# Fitting a minibinder to a helix-turn-helix regulator

This site poses a problem of mixed chemistry: aromatic and aliphatic side chains that favor burial lie beside charged groups and backbone that need water or a polar partner. The target is a helix-turn-helix transcriptional regulator from Spiroplasma, possibly a single domain of it, and the binder is a helical protein of 93 residues. All structures and binding outcomes here are computed, and none is measured.

Target sequence: MINIINREFENKDLQRKDFLVAFGRRMKQLRHQKGKKFSQEKLSEVSGLHRNYISDAERGTRNVSLVAIFKIIHGLDVTIAEFFAEGFE

Starting binder: ETVMEKILKQLKSFLESLKNEPDAQSKIAEFLDNLDIDDLLEVFEELDEEFAEDVFYSYAFAVSRKDIAKVKEIVEDFIKAIEEKEEEEAEEQ

The two are predicted to dock like this:
């Protein structure tokens, strides 16, 4: 029982960390693809999230909430399928 | 109809659409973009937060890896969690 519970917690923590890093990398990639004028400040404006939140998310250093994930995807003007088409291998 | 019931119907319909489907990737993309995100987030709030994150993170990786079997498994687990939550609430009333 205890070993199984600890194993599950470790796997979820690792998956969360891997997700947040991959998410930050993908959002930065897609932001750059929109052009040089599409800054972190512009993404902040269209997503409704503070610029510091965007910066932290791109570095993978913030526990980005599910709500914020969808706000970022919407702000990047891509479909959910497009966002997750690559980068989460 | 509750939000839980609405999302449950959509998840079950999605799994059915994948049966004998030669282009499962197209069906997965169509499903993701047709979901009502506000409804989905409300369902996640009714469930355990850590479980909701695990479902979403696992789904994101499975989609990117084109692992159709894993996508089906994750959706099946999500359906079970919703059904269990609804059973618990019905028994408490």
């Amino acid at each position: 029982m205890i070993n199984i519970i600890n194993r599950e917690f470790e796997n979820k923590d690792l998956q969360r960390k891997d997700f947040l890093v991959a998410f930050g990398r993908r959002m930065k990639q897609l932001r750059h693809q929109k052009g040089k004028k599409f800054s972190q400040e512009k993404l902040s404006e269209v997503s409704g999230l503070h610029r510091n939140y965007i910066s932290d998310a791109e570095r993978g250093t913030r526990n980005v909430s599910l709500v914020a994930i969808f706000k970022i995807i919407h702000g990047l003007d891509v479909t959910i399928a497009e966002f997750f088409a690559e980068g989460f291998e | 109809e509750t939000v839980m019931e609405k999302i449950l119907k959509q998840l079950k319909s999605f799994l059915e659409s994948l049966k004998n489907e030669p282009d499962a990737q197209s069906k997965i993309a169509e499903f993701l973009d047709n979901l009502d995100i506000d409804d989905l987030l409300e369902v996640f709030e009714e469930l355990d937060e850590e479980f909701a994150e695990d479902v979403f993170y696992s789904y994101a990786f499975a989609v990117s890896r084109k692992d159709i079997a894993k996508v089906k498994e994750i959706v099946e687990d999500f359906i079970k969690a919703i059904e269990e939550k609804e059973e618990e609430e019905a028994e408490e009333q």

The binder's second and third helices meet target Leu66, Val67, Phe70 and Ile80. Its fourth runs across target Gln15, Arg16, Phe19, Phe84 and Phe88. Each candidate is made from the incumbent, the best design so far, and its replacements are kept only if it is predicted to bind better.

## Leu32 to Glu and Tyr57 to Leu

Binder Leu32 rests on target Ile80, while binder Tyr57 lies against target Gln15, Arg16 and Phe19. Together, the replacements are predicted to reduce affinity greatly.

The pose shifts. Glu32 hydrogen-bonds to the target backbone at Ile80 and Ala81, while Leu57 retains only target Phe19. Either a charge beside nonpolar surface or the loss of the broad ring could be responsible.

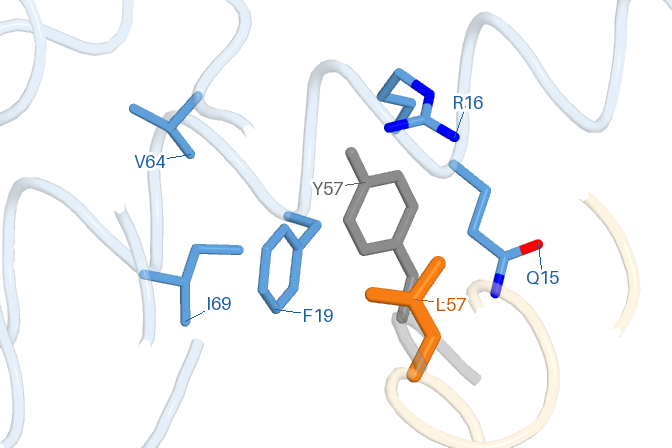
Tyr57 to Leu near target Gln15, Arg16 and Phe19, with the old side chain gray, the new one orange and target residues blue. These views use one predicted model apiece and draw its polar contacts as dashes; the text goes by what most predictions agree on, which may be fewer bonds.

## Asp33 to Asn

Binder Asp33 touches target Thr79 and hydrogen-bonds to the backbone of target Ile80. Consider its neutral counterpart, Asn, which tends to worsen predicted binding.

Asn33 keeps the Thr79 contact without the bond. A carboxylate may suit the start of this target helix, where backbone NH groups are typically exposed, though the bond itself need not be decisive.

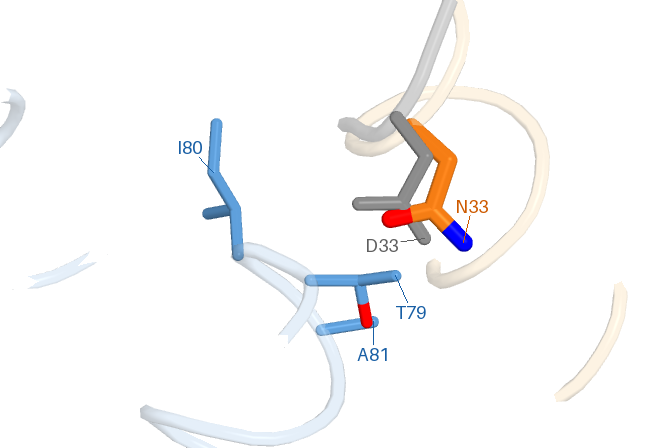
Asp33 to Asn beside target Thr79, Ile80 and Ala81.

## Glu53 to Leu and Asp54 to Ala

Binder Glu53 forms a salt bridge with target Arg16 and touches Leu66; binder Asp54 grazes target Lys12 and Gln15. With both replacements in place, the binder appears in the model to fall far behind the incumbent.

Leu53 still reaches target Leu66 but cannot pair with Arg16, and Ala54 only brushes Gln15. Removing both acids from this positively charged patch is a plausible cause.

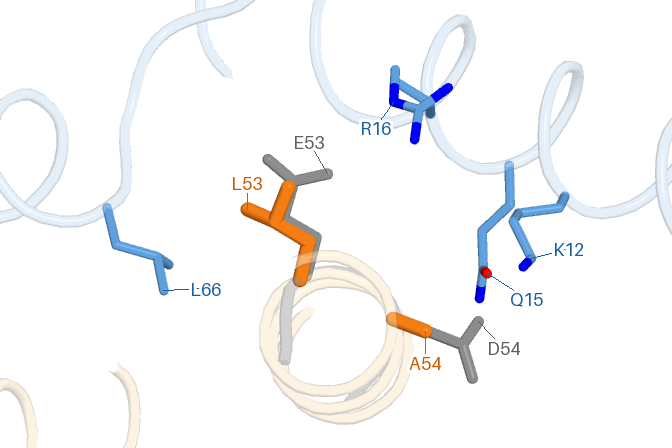
Glu53 to Leu and Asp54 to Ala near target Lys12, Gln15, Arg16 and Leu66.

## Phe44 to Leu and Asp54 to Ser

Binder Phe44 presses on target Leu66, and binder Asp54 sits at the edge of target Lys12 and Gln15. This candidate probably binds less strongly, according to the prediction.

Leu44 scarcely reaches target Leu66, and Ser54 only skims Phe9 and Gln15. Thinner nonpolar packing, the missing charge, or both may account for the decline.

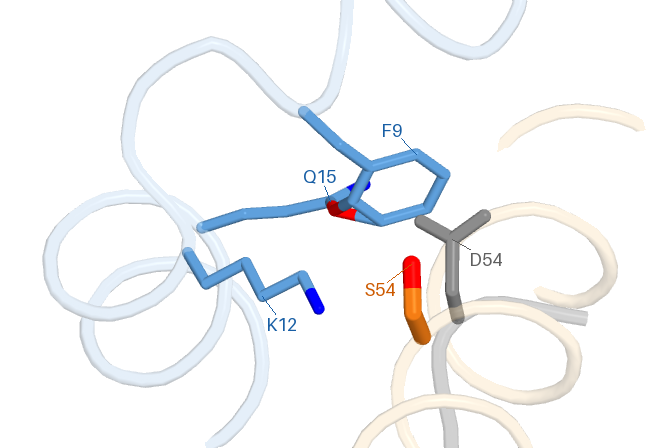
Asp54 to Ser near target Phe9, Lys12 and Gln15.

## Ala60 to Ser

Binder Ala60 nestles against target Phe19 and Phe84. For the binder in complex with the target, Ser is computed to be an affinity-reducing replacement.

Ser60 touches the same rings. Its hydroxyl likely gives up water without finding a good polar partner among them.

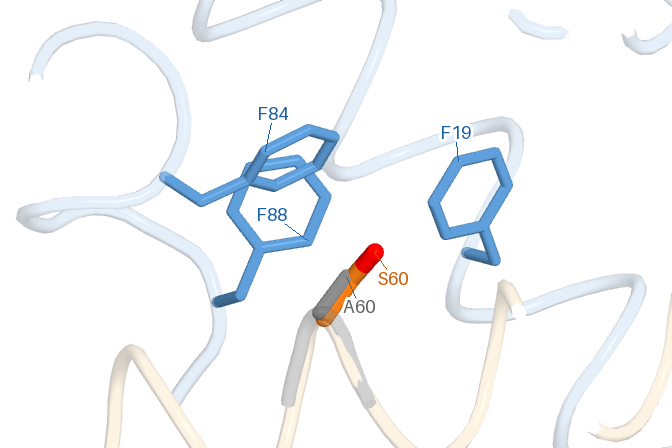
Ala60 to Ser among target Phe19, Phe84 and Phe88.

## Tyr59 to Phe

Binder Tyr59 has no consistent contact with the target. Consider removing its hydroxyl, which tends to improve predicted binding; this candidate becomes the incumbent.

Phe59 makes no consistent contact either, so the contacts do not explain the gain. Elsewhere, binder Leu32 reaches target Ala81, and binder Asp33 loses its backbone bond, which is therefore apparently dispensable.

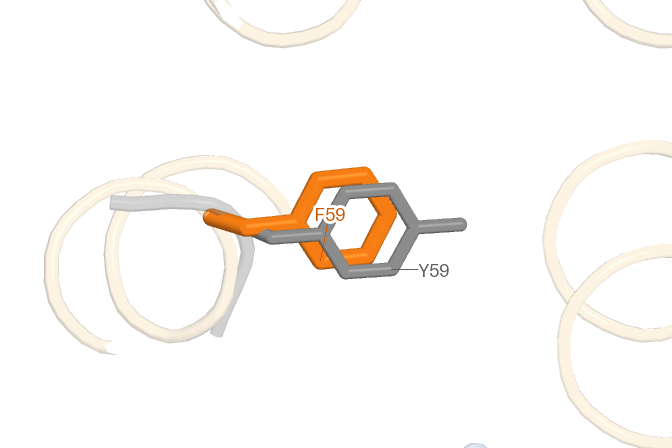
Tyr59 to Phe, with no target residue close enough to be drawn.

## Ala60 to Ser and Phe61 to Met

Binder Ala60 meets target Phe19 and Phe84, while binder Phe61 spans target Gln15, Asp18, Phe19 and Phe88. With Ser and Met in place, the modelled binder appears to underperform the incumbent by a wide margin.

Ser60 keeps its neighbors, but Met61 loses target Gln15 and Phe88. Since Ser60 was already unfavorable alone, reduced coverage may compound the cost of burying a hydroxyl.

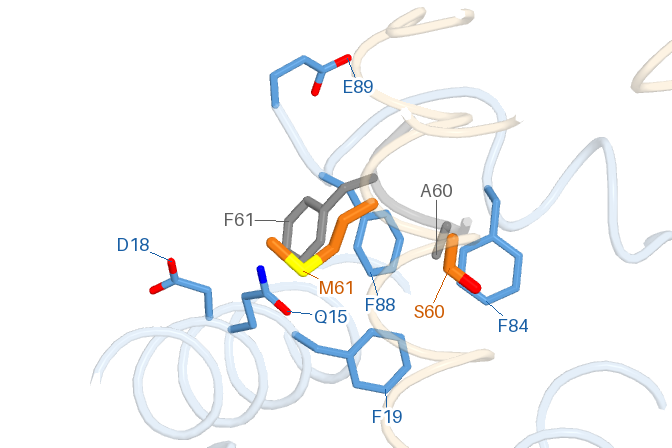
Ala60 to Ser and Phe61 to Met near target Asp18, Phe19, Phe84 and Phe88.

## Asp54 to Leu and Phe61 to Met

In the incumbent, binder Asp54 hydrogen-bonds to target Gln15, and binder Phe61 covers target Gln15, Asp18, Phe19 and Phe88. The prediction is that this candidate probably binds more weakly.

Leu54 spreads over target Ile5, Glu8, Phe9 and Gln15, while Met61 keeps only Phe19 and Phe88. The added packing seemingly fails to repay the loss of the ring, the acid, or both.

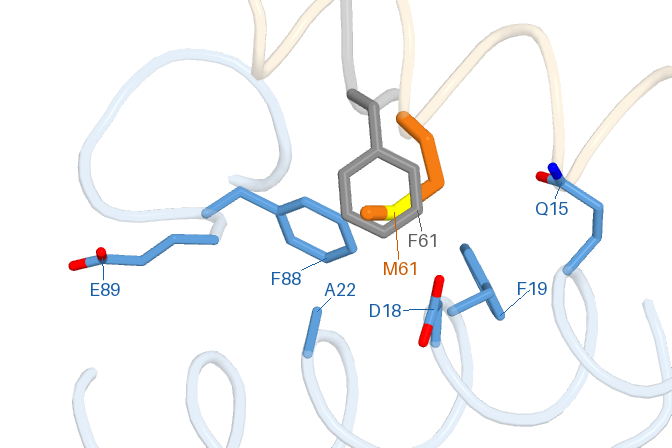
Phe61 to Met near target Gln15, Asp18, Phe19 and Phe88.

## Ser58 to Gln and Asp77 to Ile

Binder Ser58 lightly touches target Gln15, and binder Asp77 has no lasting target contact. In the modelled complex, this pair of replacements is affinity-neutral.

Gln58 reaches target Phe9 and hydrogen-bonds to Gln15, while Ile77 grazes target Ile5 and Glu8. Binder Asp54 and Tyr57 both lose hold of Gln15, so gains and losses may cancel.

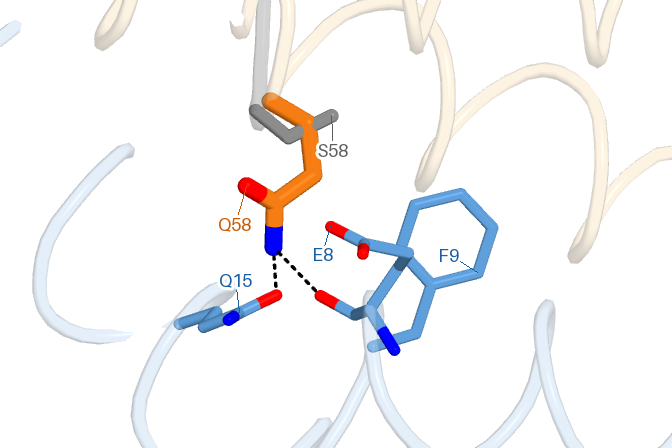
Ser58 to Gln near target Glu8, Phe9 and Gln15.

## Ser64 to Gly

Binder Ser64 touches target Glu86 and Phe88 and hydrogen-bonds to the backbone of Gly87 and Phe88. Consider Gly, which tends to leave predicted binding alone.

Gly64 bonds to target Gly87 through its own backbone, and binder Ala60 gains target Phe88. The target's terminal loop may simply accommodate the missing side chain.

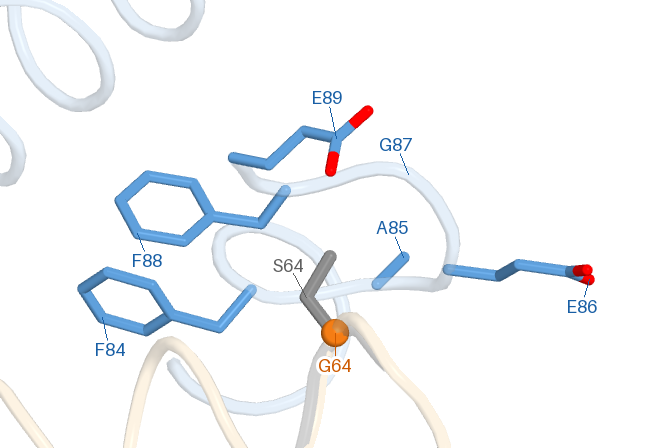
Ser64 to Gly beside target Glu86, Gly87 and Phe88.

## Leu32 to Val and Asp77 to Thr

Binder Leu32 contacts target Ile80 and Ala81, whereas binder Asp77 makes no regular contact. With Val and Thr in place, the binder appears to match the incumbent in predicted affinity.

Val32 retains target Ile80, Thr77 stays unengaged, and binder Asp33 bonds to the target backbone at Ile80 and Ala81. A smaller nonpolar group seems sufficient at position 32.

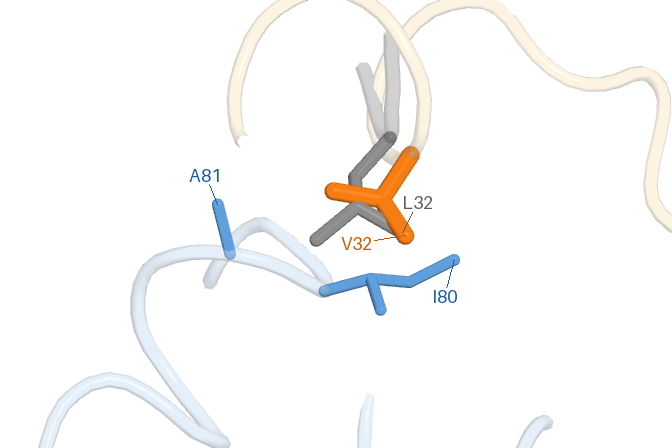
Leu32 to Val beside target Ile80 and Ala81.

## Lys80 to Glu

Binder Lys80 has no persistent partner on the target. The Glu candidate probably binds about as strongly, by the model's estimate.

Glu80 finds no partner either, which likely explains why reversing the charge matters so little.

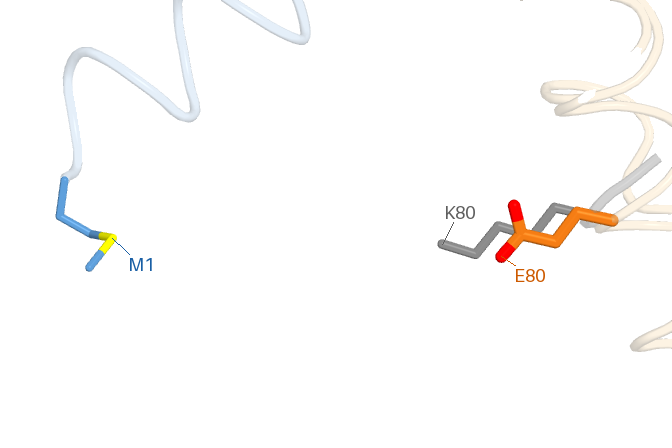
Binder Lys80 to Glu, with target Met1 drawn.

## Phe61 to Met

Binder Phe61 lies across target Gln15, Asp18, Phe19 and Phe88. On its own, Met is predicted to be an affinity-reducing replacement.

Met61 keeps only target Asp18 and Phe19, and a new salt bridge from binder Asp54 to target Arg16 does not compensate. Met covers less than Phe in each candidate carrying it, suggesting that a broad, rigid ring fills this space better than a flexible chain.

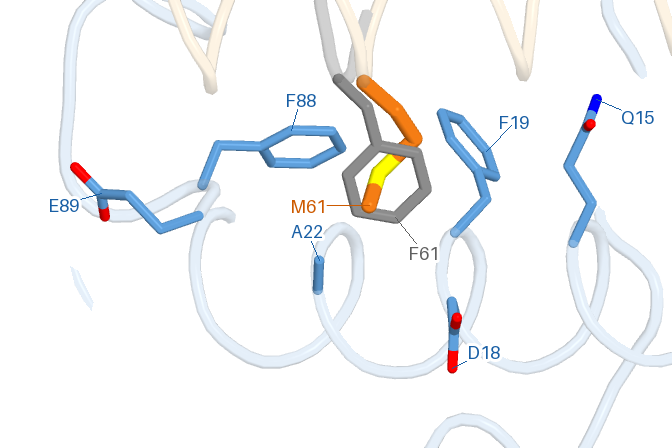
Phe61 to Met among target Gln15, Asp18, Phe19 and Phe88.

## Ala29 to Tyr and Glu84 to Trp

Binder Ala29 just reaches target Ala81, and binder Glu84 has no stable target contact. Consider aromatic rings at both positions, which tend to leave computed affinity about where it was.

Tyr29 lies on target Ala81 and Ala85, while Trp84 remains unengaged. These small alanines may offer too little surface to reward a large ring.

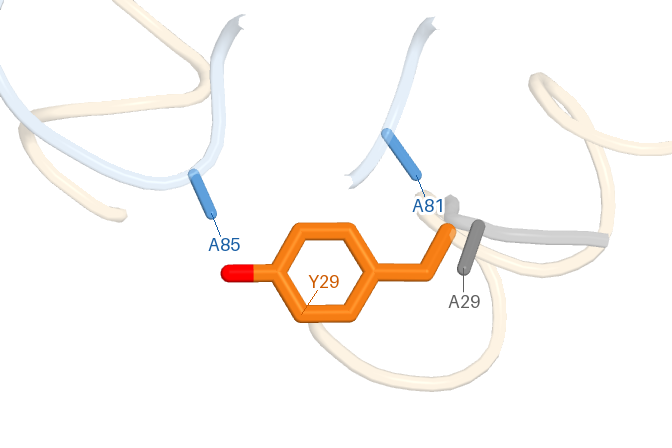
Ala29 to Tyr beside target Ala81 and Ala85.

## Glu50 to Gln

Binder Glu50 leans on target Lys12. With Gln in place, the binder appears level with the incumbent in the prediction.

Gln50 hydrogen-bonds to target Arg16 instead. One polar contact may be standing in for another.

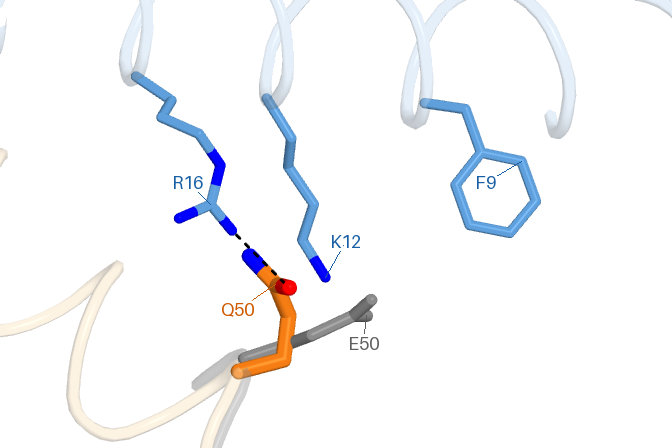
Glu50 to Gln near target Phe9, Lys12 and Arg16.

## Phe61 to Ala and Ser64 to Pro

Binder Phe61 bridges target Gln15, Asp18, Phe19 and Phe88, and binder Ser64 bonds to the target backbone at Gly87 and Phe88. This candidate probably binds far less strongly, judging from the model.

Ala61 retains only target Gln15, and Pro64 touches target Phe88 and Glu89 without hydrogen bonds. Losing the ring likely leaves a gap, and proline, lacking a backbone NH, may also disturb the helix. Their shares cannot be separated.

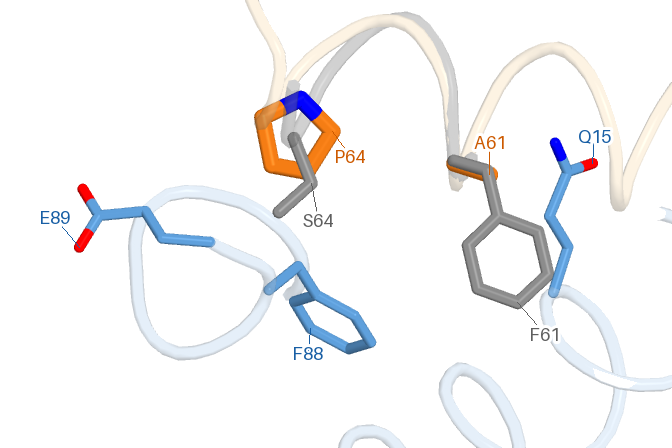
Phe61 to Ala and Ser64 to Pro near target Gln15, Phe88 and Glu89, with the old binder overlaid on the new pose.

## Phe56 to Val and Asp77 to Ile

Binder Phe56 sits among target Phe19, Leu66, Ile69, Phe70 and Phe84; binder Asp77 has no settled contact. For the complex, the pair is predicted to enhance affinity, and both replacements join Phe59 in the new incumbent.

Val56 touches only target Leu66, but Ile77 now lies against target Ile5 and Glu8. Binder Ala60 gains target Phe88, and binder Val63 and Ser64 engage target Phe84. Less bulk may let the helix settle differently while Ile77 extends the interface. Ile77 brought no gain alongside Gln58, but neither replacement is tested alone, so the credit stays with the pair.

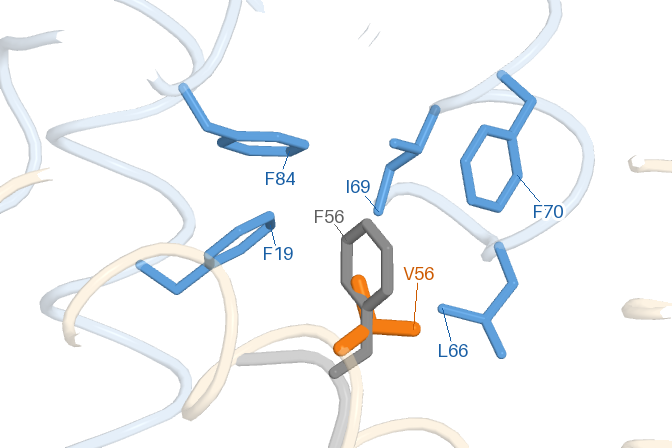
Phe56 to Val near target Phe19, Leu66, Ile69, Phe70 and Phe84.

## Ser64 to Gly and Ala81 to Gly

Binder Ser64 now contacts target Glu86 and bonds to the backbone of Phe84, Gly87 and Phe88; binder Ala81 has no sustained contact. Consider Gly at both, which tends to leave expected binding unchanged.

Gly64 only brushes target Phe84 and Phe88, and Gly81 stays unengaged. The hydrogen bonds at position 64 again seem to add little.

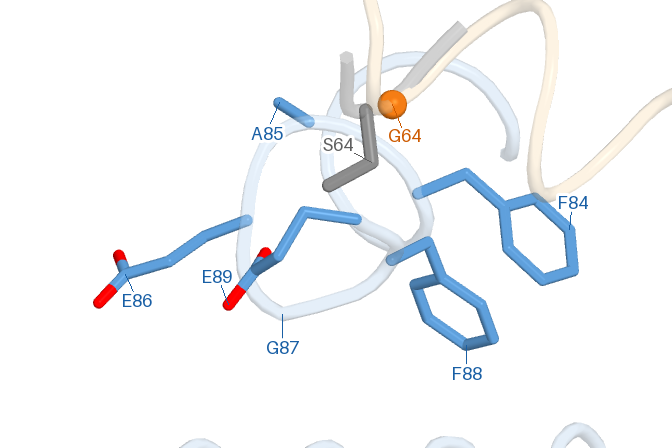
Ser64 to Gly near target Phe84, Glu86, Gly87 and Phe88.

## The resulting design

The best design overall carries Phe56 to Val, Tyr59 to Phe and Asp77 to Ile. It is predicted to bind better than the starting binder, with a confidently modelled interface.

Final binder: ETVMEKILKQLKSFLESLKNEPDAQSKIAEFLDNLDIDDLLEVFEELDEEFAEDVVYSFAFAVSRKDIAKVKEIVEIFIKAIEEKEEEEAEEQ

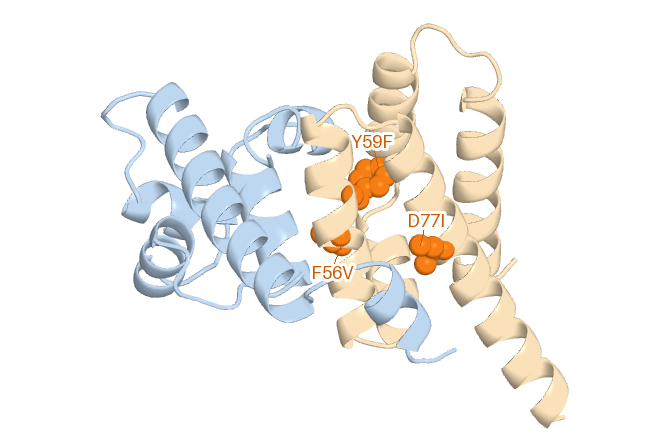
The final complex, with the target pale blue, the binder pale orange and side chains that differ from the start as orange spheres.

## What this target wants from a binder

The predictions favor a nonpolar center. Binder position 61 wants an aromatic ring against target Phe19 and Phe88, and position 60 a small nonpolar group among the target's phenylalanines. Binder Leu32, Ile37, Leu41 and Phe44 cover the patch formed by target Leu66, Val67, Phe70 and Ile80, although positions 37 and 41 are untested. The smaller Val56 is favored together with Ile77, as is Phe59 for reasons that remain unclear.

Around that center, the predictions favor keeping binder Asp33. Binder Glu53 and Tyr57 beside target Arg16, and binder Asp54 near target Lys12, also look worth keeping, though they and Phe44 are only ever replaced in pairs. Binder positions 50 and 80 tolerate a change of charge, and position 64 tolerates Gly.

The predictions argue against a hydroxyl at binder position 60, losing the ring at 61, and removing the acids at 53 and 54 together. Extra contacts at the rim do not reliably improve predicted binding.